The target is the rosid transcription elongation factor SPT4 homolog: MASAPAQIPTSFGHELRACLRCRLVKTYDQFRESGCENCPFFKMDEDHERVVECTTPNFNGIISVMDPARSWAARWLRIGRFVPGCYTLAVSEALPEDLQNLCEEERVQYAPPKRV

The starting minibinder is: DNYKGYVLVDIPIIFDPKTRRWYVFNVLRRKGTDEYKVRYIGSFTAKGLLKYIDDNDLRNDPAAARSLTYVLVLIKIKLKEEQ

Backbone model:
């Protein structure tokens, strides 16, 4: 079975956040309710501190991708293996070190943002 | 025009929350190669983007199909916020 698509943001206001690992964009409430669909090991659901730790409001640009495996833009952004959803082009912060270690333990890829 | 021998393969549409505009691009691939060119089309409001989509029949364009479903949902959300 193909992976289910991520939730789509319910608004485009100040409540938007981007996952620091996969760059998925949802509202804070959506992350709080269901976590990140690409990163269930972060266990953001029902955990305010985990949502704040694993996501950021500081991101640039939003693209929606229905078929990331076949989208040129998704390949360019290195999101081709993630679920369908809305993604940011860039985040300004790196995932905290302890959560980077968690990614290694879960054997999932993490690439820090380019310098700025 | 300047893209004879190219096929349109993707129409990325990027929303910028700061400008509140949608930026549309064409991605073209040279037939028989892995050479790609990116052409900036323009920026649009939500209503302007709907008109652009309709005027260019993008709902029926295979290059746009992979992105338009979510874009149309997001436009509807944005238009409701502006009401």
């Amino acid at each position: 079975m193909a992976s289910a698509p991520a939730q789509i943001p319910t608004s485009f206001g100040h409540e938007l956040r981007a996952c620091l690992r996969c760059r998925l964009v949802k509202t804070y409430d959506q992350f709080r309710e269901s976590g990140c669909e690409n990163c269930p090991f972060f266990k953001m659901d029902e955990d305010h501190e985990r949502v704040v730790e694993c996501t950021t409001p500081n991101f640039n640009g939003i693209i929606s991708v229905m078929d990331p495996a076949r989208s040129w833009a998704a390949r360019w952004l290195r999101i081709g293996r993630f679920v369908p959803g809305c993604y940011t082009l860039a985040v300004s912060e790196a995932l905290p070190e302890d959560l980077q270690n968690l990614c290694e333990e879960e054997r999932v890829q993490y690439a820090p943002p380019k310098r700025v | 025009d300047n893209y004879k021998g190219y096929v349109l393969v993707d129409i990325p549409i990027i929303f910028d929350p700061k400008t509140r505009r949608w930026y549309v691009f064409n991605v073209l691939r040279r037939k028989g190669t892995d050479e790609y060119k990116v052409r900036y089309i323009g920026s649009f409001t939500a209503k302007g983007l709907l008109k652009y989509i309709d005027d260019n029949d993008l709902r029926n364009d295979p290059a746009a199909a992979r992105s338009l479903t979510y874009v149309l949902v997001l436009i509807k959300i944005k238009l409701k916020e502006e009401q």

All structures and binding effects described here come from computation and have not been measured.

The first design carries R66P in a binder loop. Arg66 shares a backbone hydrogen bond with target Met66, lies against target Asp67 and Arg70, and hydrogen-bonds to the Arg70 backbone. The design comes out about level with the starting sequence in the prediction, so that sequence remains the parent, the best design so far and the one on which further substitutions are made. Pro66 keeps the Met66 bond and trades the other contacts for one with target Ser71, suggesting that the arginine side chain contributes little.

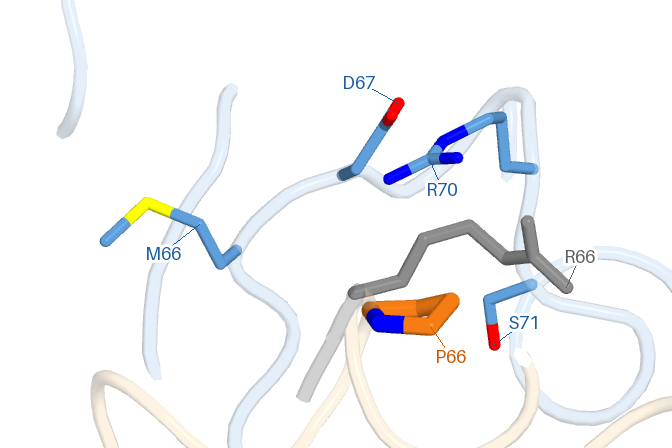
R66P, with the old side chain in gray, the new one in orange, and target Met66, Asp67, Arg70 and Ser71 in blue. Each close-up shows one of several predicted models, with close polar atoms joined by dashes; the text counts only contacts that most of the models share.

V71L+I77A alters the binder's second helix, where Val71 grazes target Ser64 and Ile77 rests on target Thr10 and Phe12. This design comes out behind the parent in the prediction. It cannot be placed reliably on the target, so its contacts are unknown. Alanine would cover less of the Phe12 ring, but the larger leucine could also be responsible.

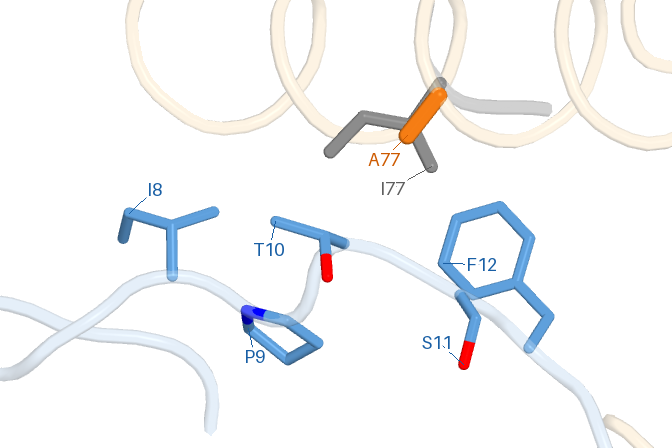
I77A beside the target segment from Ile8 to Phe12.

In the same helix, Y70L+I75R replaces Tyr70, which nestles among target Ile8, Ser64, Val65, Met66, Pro84 and Gly85, and Ile75, which has no consistent target partner. The prediction puts the pair behind the parent and leaves the binding geometry uncertain. Leucine may fill the tyrosine site less completely than a broad ring does, although the new charge at position 75 is another possible cause.

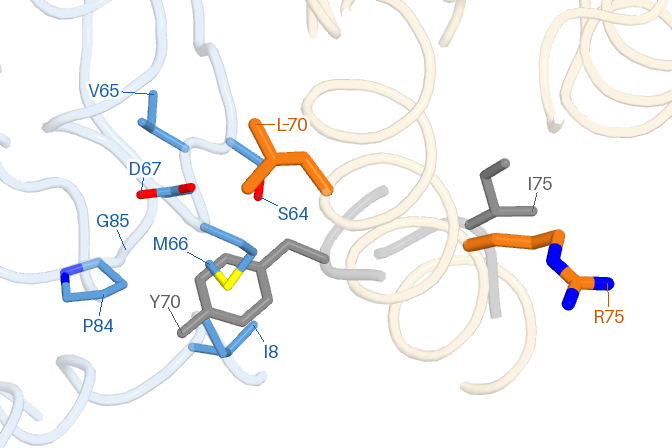
Y70L+I75R, shown with target residues including Ile8, Ser64, Met66 and Pro84.

Y70W puts a larger aromatic ring in that site, between target Ile8, Met66 and Pro84. The predicted result is essentially a tie, and the parent keeps tyrosine. Trp70 retains most of the same neighbors, reaching target Pro5 but leaving Met66. Meanwhile, binder Arg66 loses its hydrogen bonds to target Met66 and Arg70 and sits close to the like charge of Arg70. These changes may offset any benefit from the extra ring surface.

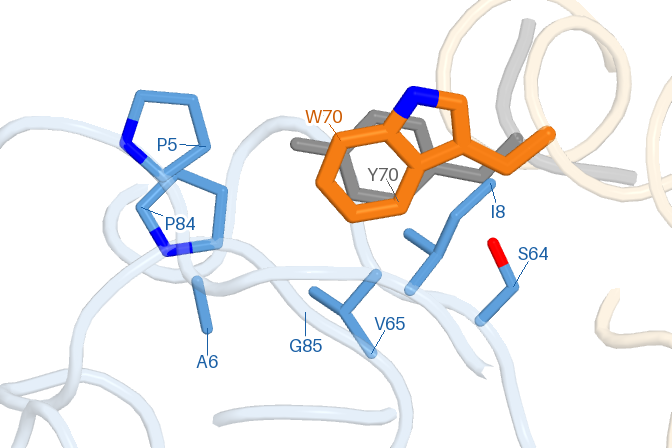
Y70W among target Pro5, Ala6, Ile8, Ser64, Val65, Pro84 and Gly85.

D10T+Y70S changes the same tyrosine along with Asp10 on the binder's first strand. Asp10 hydrogen-bonds to target Ser71 and the backbone of Trp72 and Ala73, and also touches Trp72. The design falls far behind the parent in the prediction, with no dependable model of the complex. Serine probably leaves the aromatic site largely empty, while threonine lacks the carboxylate suited to those backbone groups. Their separate costs cannot be assigned.

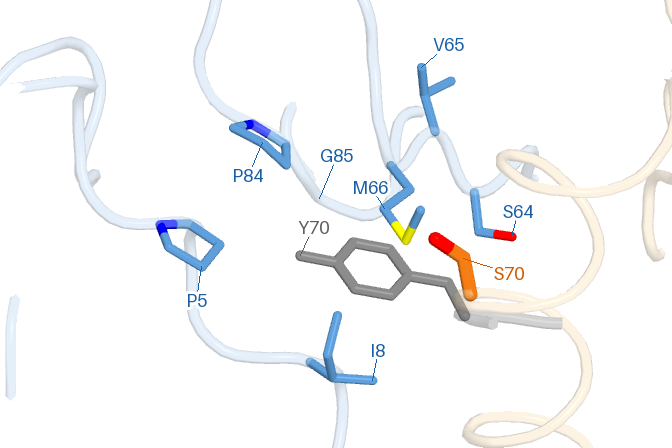
Y70S, superposed on the parent's pose, with target residues including Ile8, Ser64, Met66 and Pro84.

I77A+E81Q lies toward the end of the binder's second helix. Ile77 contacts target Thr10 and Phe12, and Glu81 touches target Ser11 and hydrogen-bonds to the Phe12 backbone. In the prediction, this combination comes out behind the parent, and its placement is unresolved. Both designs containing I77A lose ground, which points to a useful hydrophobic contact from Ile77, though neither tests it alone.

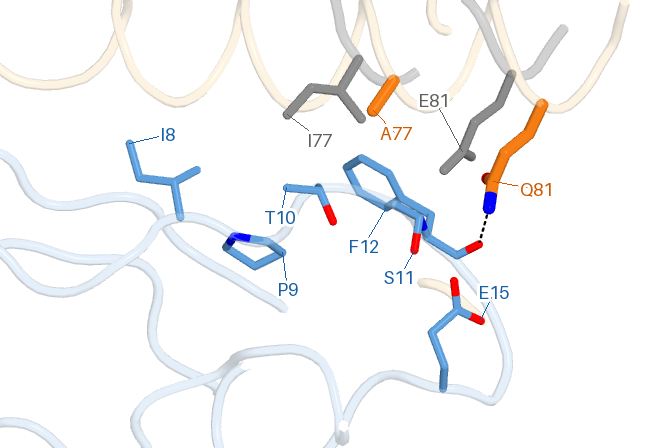
I77A+E81Q near target residues including Thr10, Ser11, Phe12 and Glu15.

On the binder's second strand, I14M replaces an isoleucine seated against target Gly61, Ile63 and Leu89. This single substitution leaves the design behind the parent in the prediction. No trustworthy contacts are available for Met14. Because methionine is also hydrophobic, shape is a likely explanation: the β-branched isoleucine favors a strand and presents a more compact, less flexible surface.

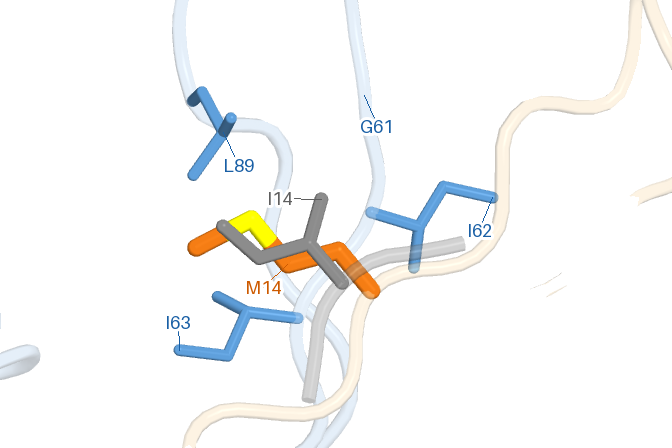
I14M facing target Gly61, Ile62, Ile63 and Leu89.

I14Y+V27Y introduces aromatic rings at Ile14, next to target Ile63 and Leu89, and at Val27, which meets target Trp72 from the binder's third strand. Here the design comes out far behind the parent in the prediction. The arrangement of the two chains is uncertain, but one or both tyrosines may be too bulky for sites that accommodate branched aliphatic side chains.

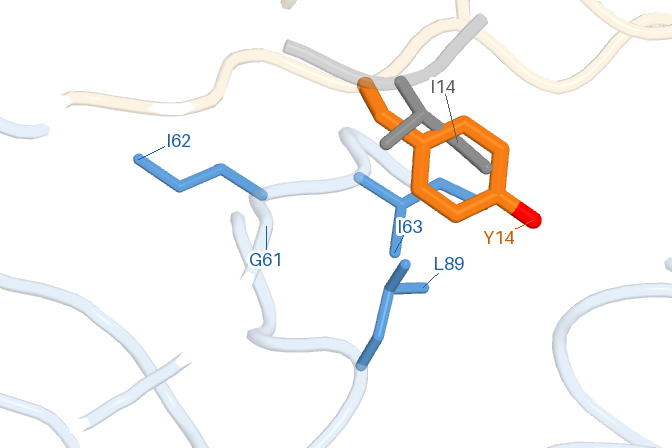
I14Y with target Gly61, Ile62, Ile63 and Leu89.

F15L+E81S changes two binder residues around target Phe12. Phe15, on the second strand, touches Phe12 and shares a backbone hydrogen bond with target Ile62, while Glu81 engages target Ser11 and the Phe12 backbone. The prediction hardly separates this design from the parent, which is retained. Leu15 preserves both interactions and also leans on Ile62. Ser81 makes no persistent contact, and binder Ile77 loses target Thr10. Leucine thus appears adequate, and the Glu81 contacts dispensable, at least in this combination.

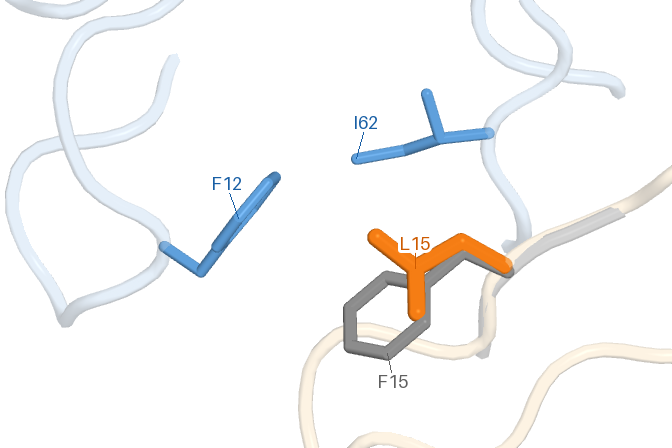
F15L beside target Phe12 and Ile62.

D10E+S67A lengthens the acidic residue that bonds to target Ser71 and the Trp72 and Ala73 backbone, and removes the hydroxyl from binder Ser67, a loop residue in marginal contact with target Ser64. The design comes out ahead in the prediction and becomes the parent. Glu10 keeps the bonds to Ser71 and Trp72, loses that to Ala73, and now lies against Ser71 as well as Trp72. Ala67 still only skims Ser64. Elsewhere, binder Phe15 gains packing against target Ile62, and binder Arg66 loses its bond to target Arg70. The longer acid may let the binder settle more comfortably, but a contribution from alanine cannot be excluded.

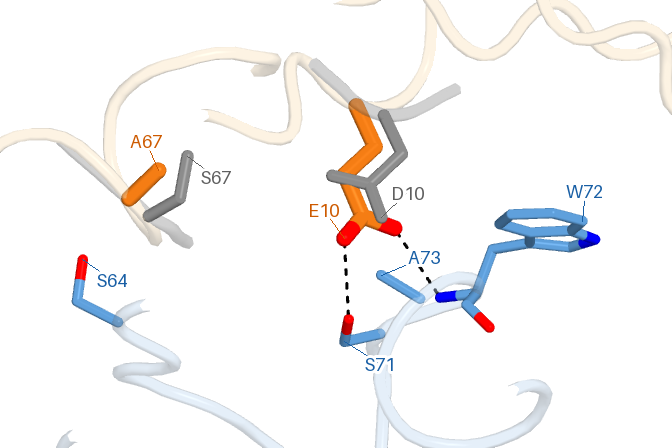
D10E+S67A with target Ser64, Ser71, Trp72 and Ala73.

R66P is made again in this new parent, where Arg66 shares its backbone hydrogen bond with target Met66 and touches target Asp67. The design is about even with the parent in the prediction and is not carried forward. Pro66 keeps only the Met66 bond, and contact with target Ile8 passes from binder Leu74 to Val73. As before, the backbone seems to matter more here than the side chain.

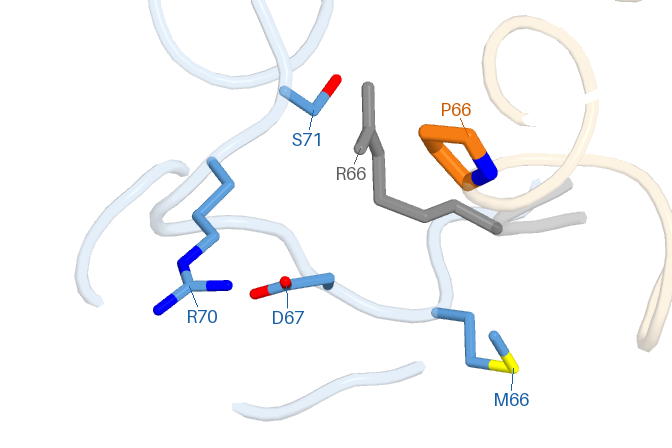
R66P near target Met66, Asp67, Arg70 and Ser71.

E10K+Y36W reverses the charge of Glu10, which bonds to target Ser71 and the Trp72 backbone, and enlarges Tyr36, which flanks Trp72 from the binder's fourth strand. The prediction places this design far behind the parent and gives no reliable bound structure. Lysine's charged amine cannot accept hydrogen bonds as a carboxylate does, and the added tryptophan may also crowd target Trp72.

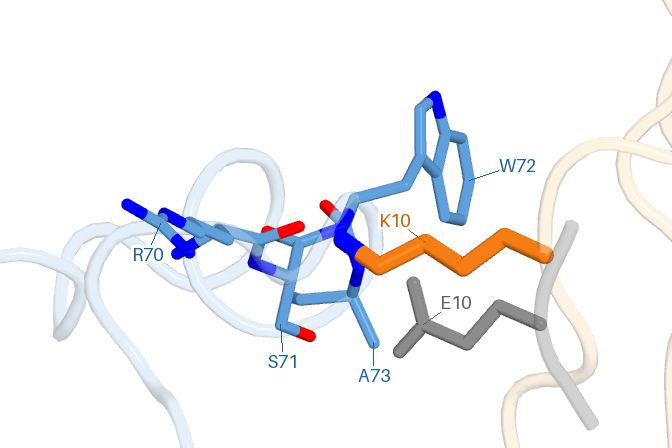
E10K, superposed on the parent's pose, with target Arg70, Ser71, Trp72 and Ala73.

I13Y+F15T modifies the binder's second strand. Ile13 lightly brushes target Ile62, Ile63 and Ser64, whereas Phe15 sits against target Phe12 and Ile62 and pairs with the Ile62 backbone. Together the substitutions come out far behind the parent in the prediction, and the new contacts cannot be established. Threonine may be too small and polar for a site that accepts leucine, or Tyr13 may disturb the strand pairing.

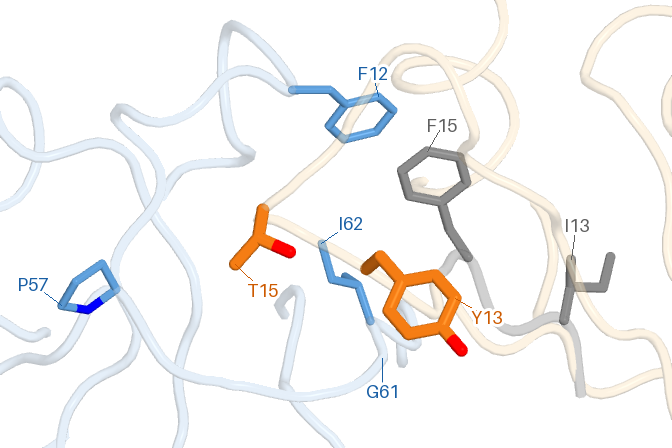
I13Y+F15T, superposed on the parent's pose, with target Phe12, Pro57, Gly61 and Ile62.

K78L replaces a lysine on the binder's second helix that lies against target Phe12. The design comes out far ahead in the prediction, and Leu78 joins the parent. Leucine contacts the same residue, while binder Glu81 gains hydrogen bonds to target Ser11 and the Gly13 backbone, and binder Val73 takes over from Leu74 at target Ile8. A helix-favoring, nonpolar side chain probably covers the Phe12 ring without the cost of partly burying a charge.

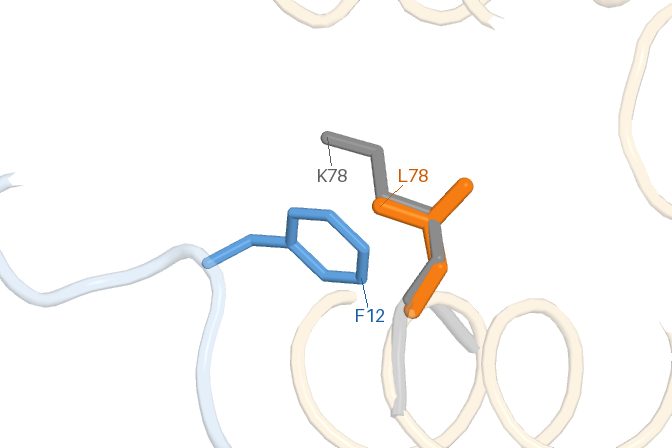
K78L next to target Phe12.

R29Q+T69P combines a change at Arg29, a third-strand binder residue with no stable target contact, with one at Thr69, which touches target Met66 from the beginning of the second helix. In the prediction the pair moves ahead of the parent, and both substitutions are carried forward. Gln29 likewise has no regular partner and Pro69 still meets Met66, so the contacts do not explain the gain. Proline may stabilize the start of the helix, but its effect is not isolated.

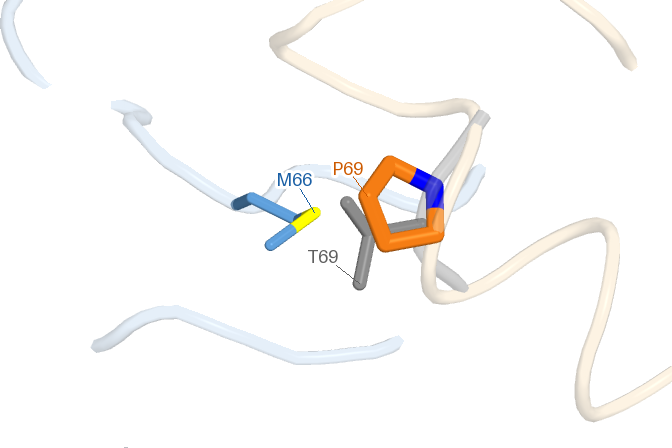
T69P next to target Met66.

Y70R+L78Y exchanges two residues of that helix: Tyr70, now contacting target Ile8, Ser64, Val65, Met66 and Gly85, and Leu78, on target Phe12. The design comes out behind the parent in the prediction. Arg70 keeps Ile8, Ser64 and Met66 but loses Val65 and Gly85, while Tyr78 remains on Phe12. Binder Leu74 gains target Cys86, but Phe15 and Val73 lose their packing against target Ile62 and Ile8, respectively. Arginine may fit the aromatic site poorly, and tyrosine may suit position 78 less well than leucine.

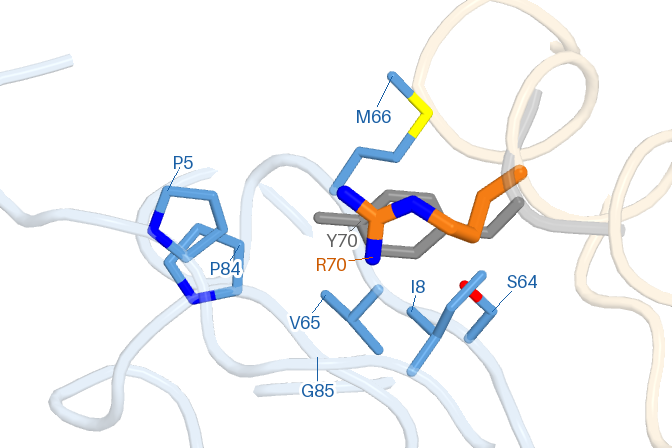
Y70R among target residues including Ile8, Ser64, Val65, Met66 and Gly85.

V27F+P69I replaces binder Val27, against target Trp72, and Pro69, against target Met66. The prediction leaves this design far behind the parent. Phe27 touches target Trp76 as well as Trp72, and Ile69 still contacts Met66, so lost contacts do not account for the result. A ring at position 27 may strain the fit, consistent with the design containing V27Y, or removing the proline may loosen the helix start.

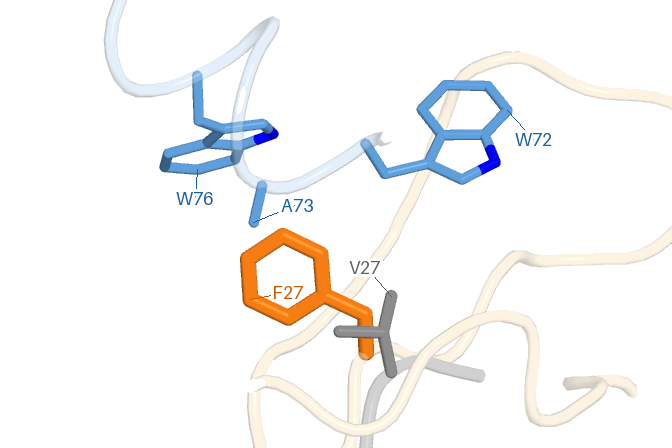
V27F with target Trp72, Ala73 and Trp76.

V71Y enlarges a residue of the binder's second helix that only just reaches target Ser64. On its own, it comes out far behind the parent in the prediction. Tyr71 presses against Ser64 and hydrogen-bonds to its backbone, and binder Leu74 gains target Cys86, but binder Phe15 loses its packing against target Ile62. The extra bulk may shift the binder at a cost that outweighs the new bond. The earlier design containing V71L is also compatible with limited room here.

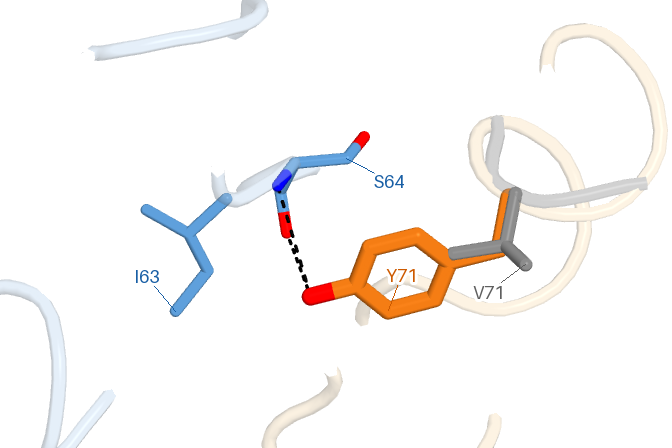
V71Y beside target Ile63 and Ser64.

F15L is now made alone, at the binder residue that contacts target Phe12 and Ile62 and pairs with the Ile62 backbone. Design and parent are roughly level in the prediction, and Phe15 stays. Leu15 reproduces all of these interactions, suggesting that the position needs a sizeable hydrophobic side chain but not necessarily a ring.

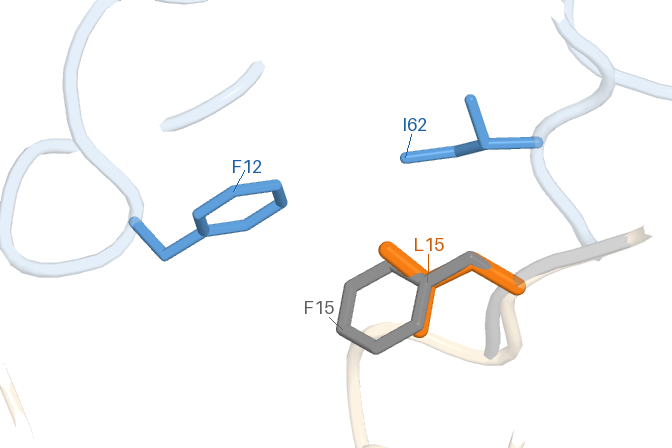
F15L with target Phe12 and Ile62.

The best design overall carries D10E+R29Q+S67A+T69P+K78L and comes out far ahead of the starting minibinder in the prediction, with a confidently modelled interface. Its sequence is: DNYKGYVLVEIPIIFDPKTRRWYVFNVLQRKGTDEYKVRYIGSFTAKGLLKYIDDNDLRNDPAAARALPYVLVLIKILLKEEQ

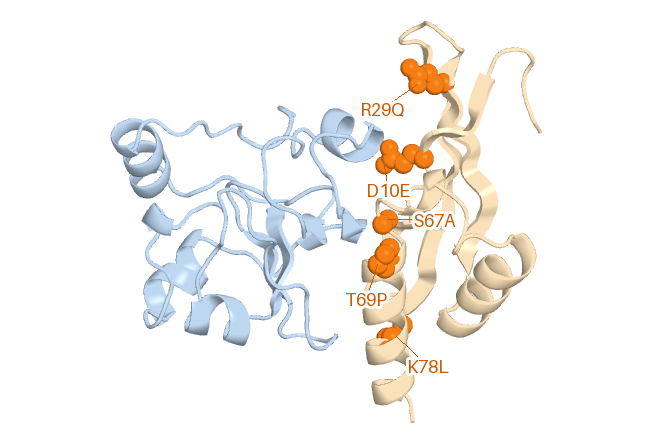
The final complex, with the target in pale blue, the binder in pale orange, and side chains that differ from the start as orange spheres.

For this target, the predictions favor a binder that surrounds target Phe12 with hydrophobic side chains: phenylalanine or leucine at position 15, Leu74, Ile77 and especially Leu78, the clearest gain from a single substitution. They also favor a binder strand paired with the backbone of target Ile62, with Ile14 against target Ile63 and Leu89, and tyrosine or tryptophan at position 70 beside target Ile8, Val65 and Gly85. Around target Ser71 and Trp72, the preferred binder arrangement is an acid at position 10, with Val27, Tyr36 and Val38 against the tryptophan. Glu10 with Ala67, and Pro69 with Gln29, are supported as pairs, while positions 66 and 81 appear more tolerant.

The predictions argue against methionine at binder position 14 and tyrosine at 71. With less certainty, because the substitutions come in pairs, they also disfavor aromatic rings at 13, 14 or 27, loss of the acid at 10 or the ring at 70, and small side chains at 15 or 77. Added bulk can create new contacts and still weaken predicted binding.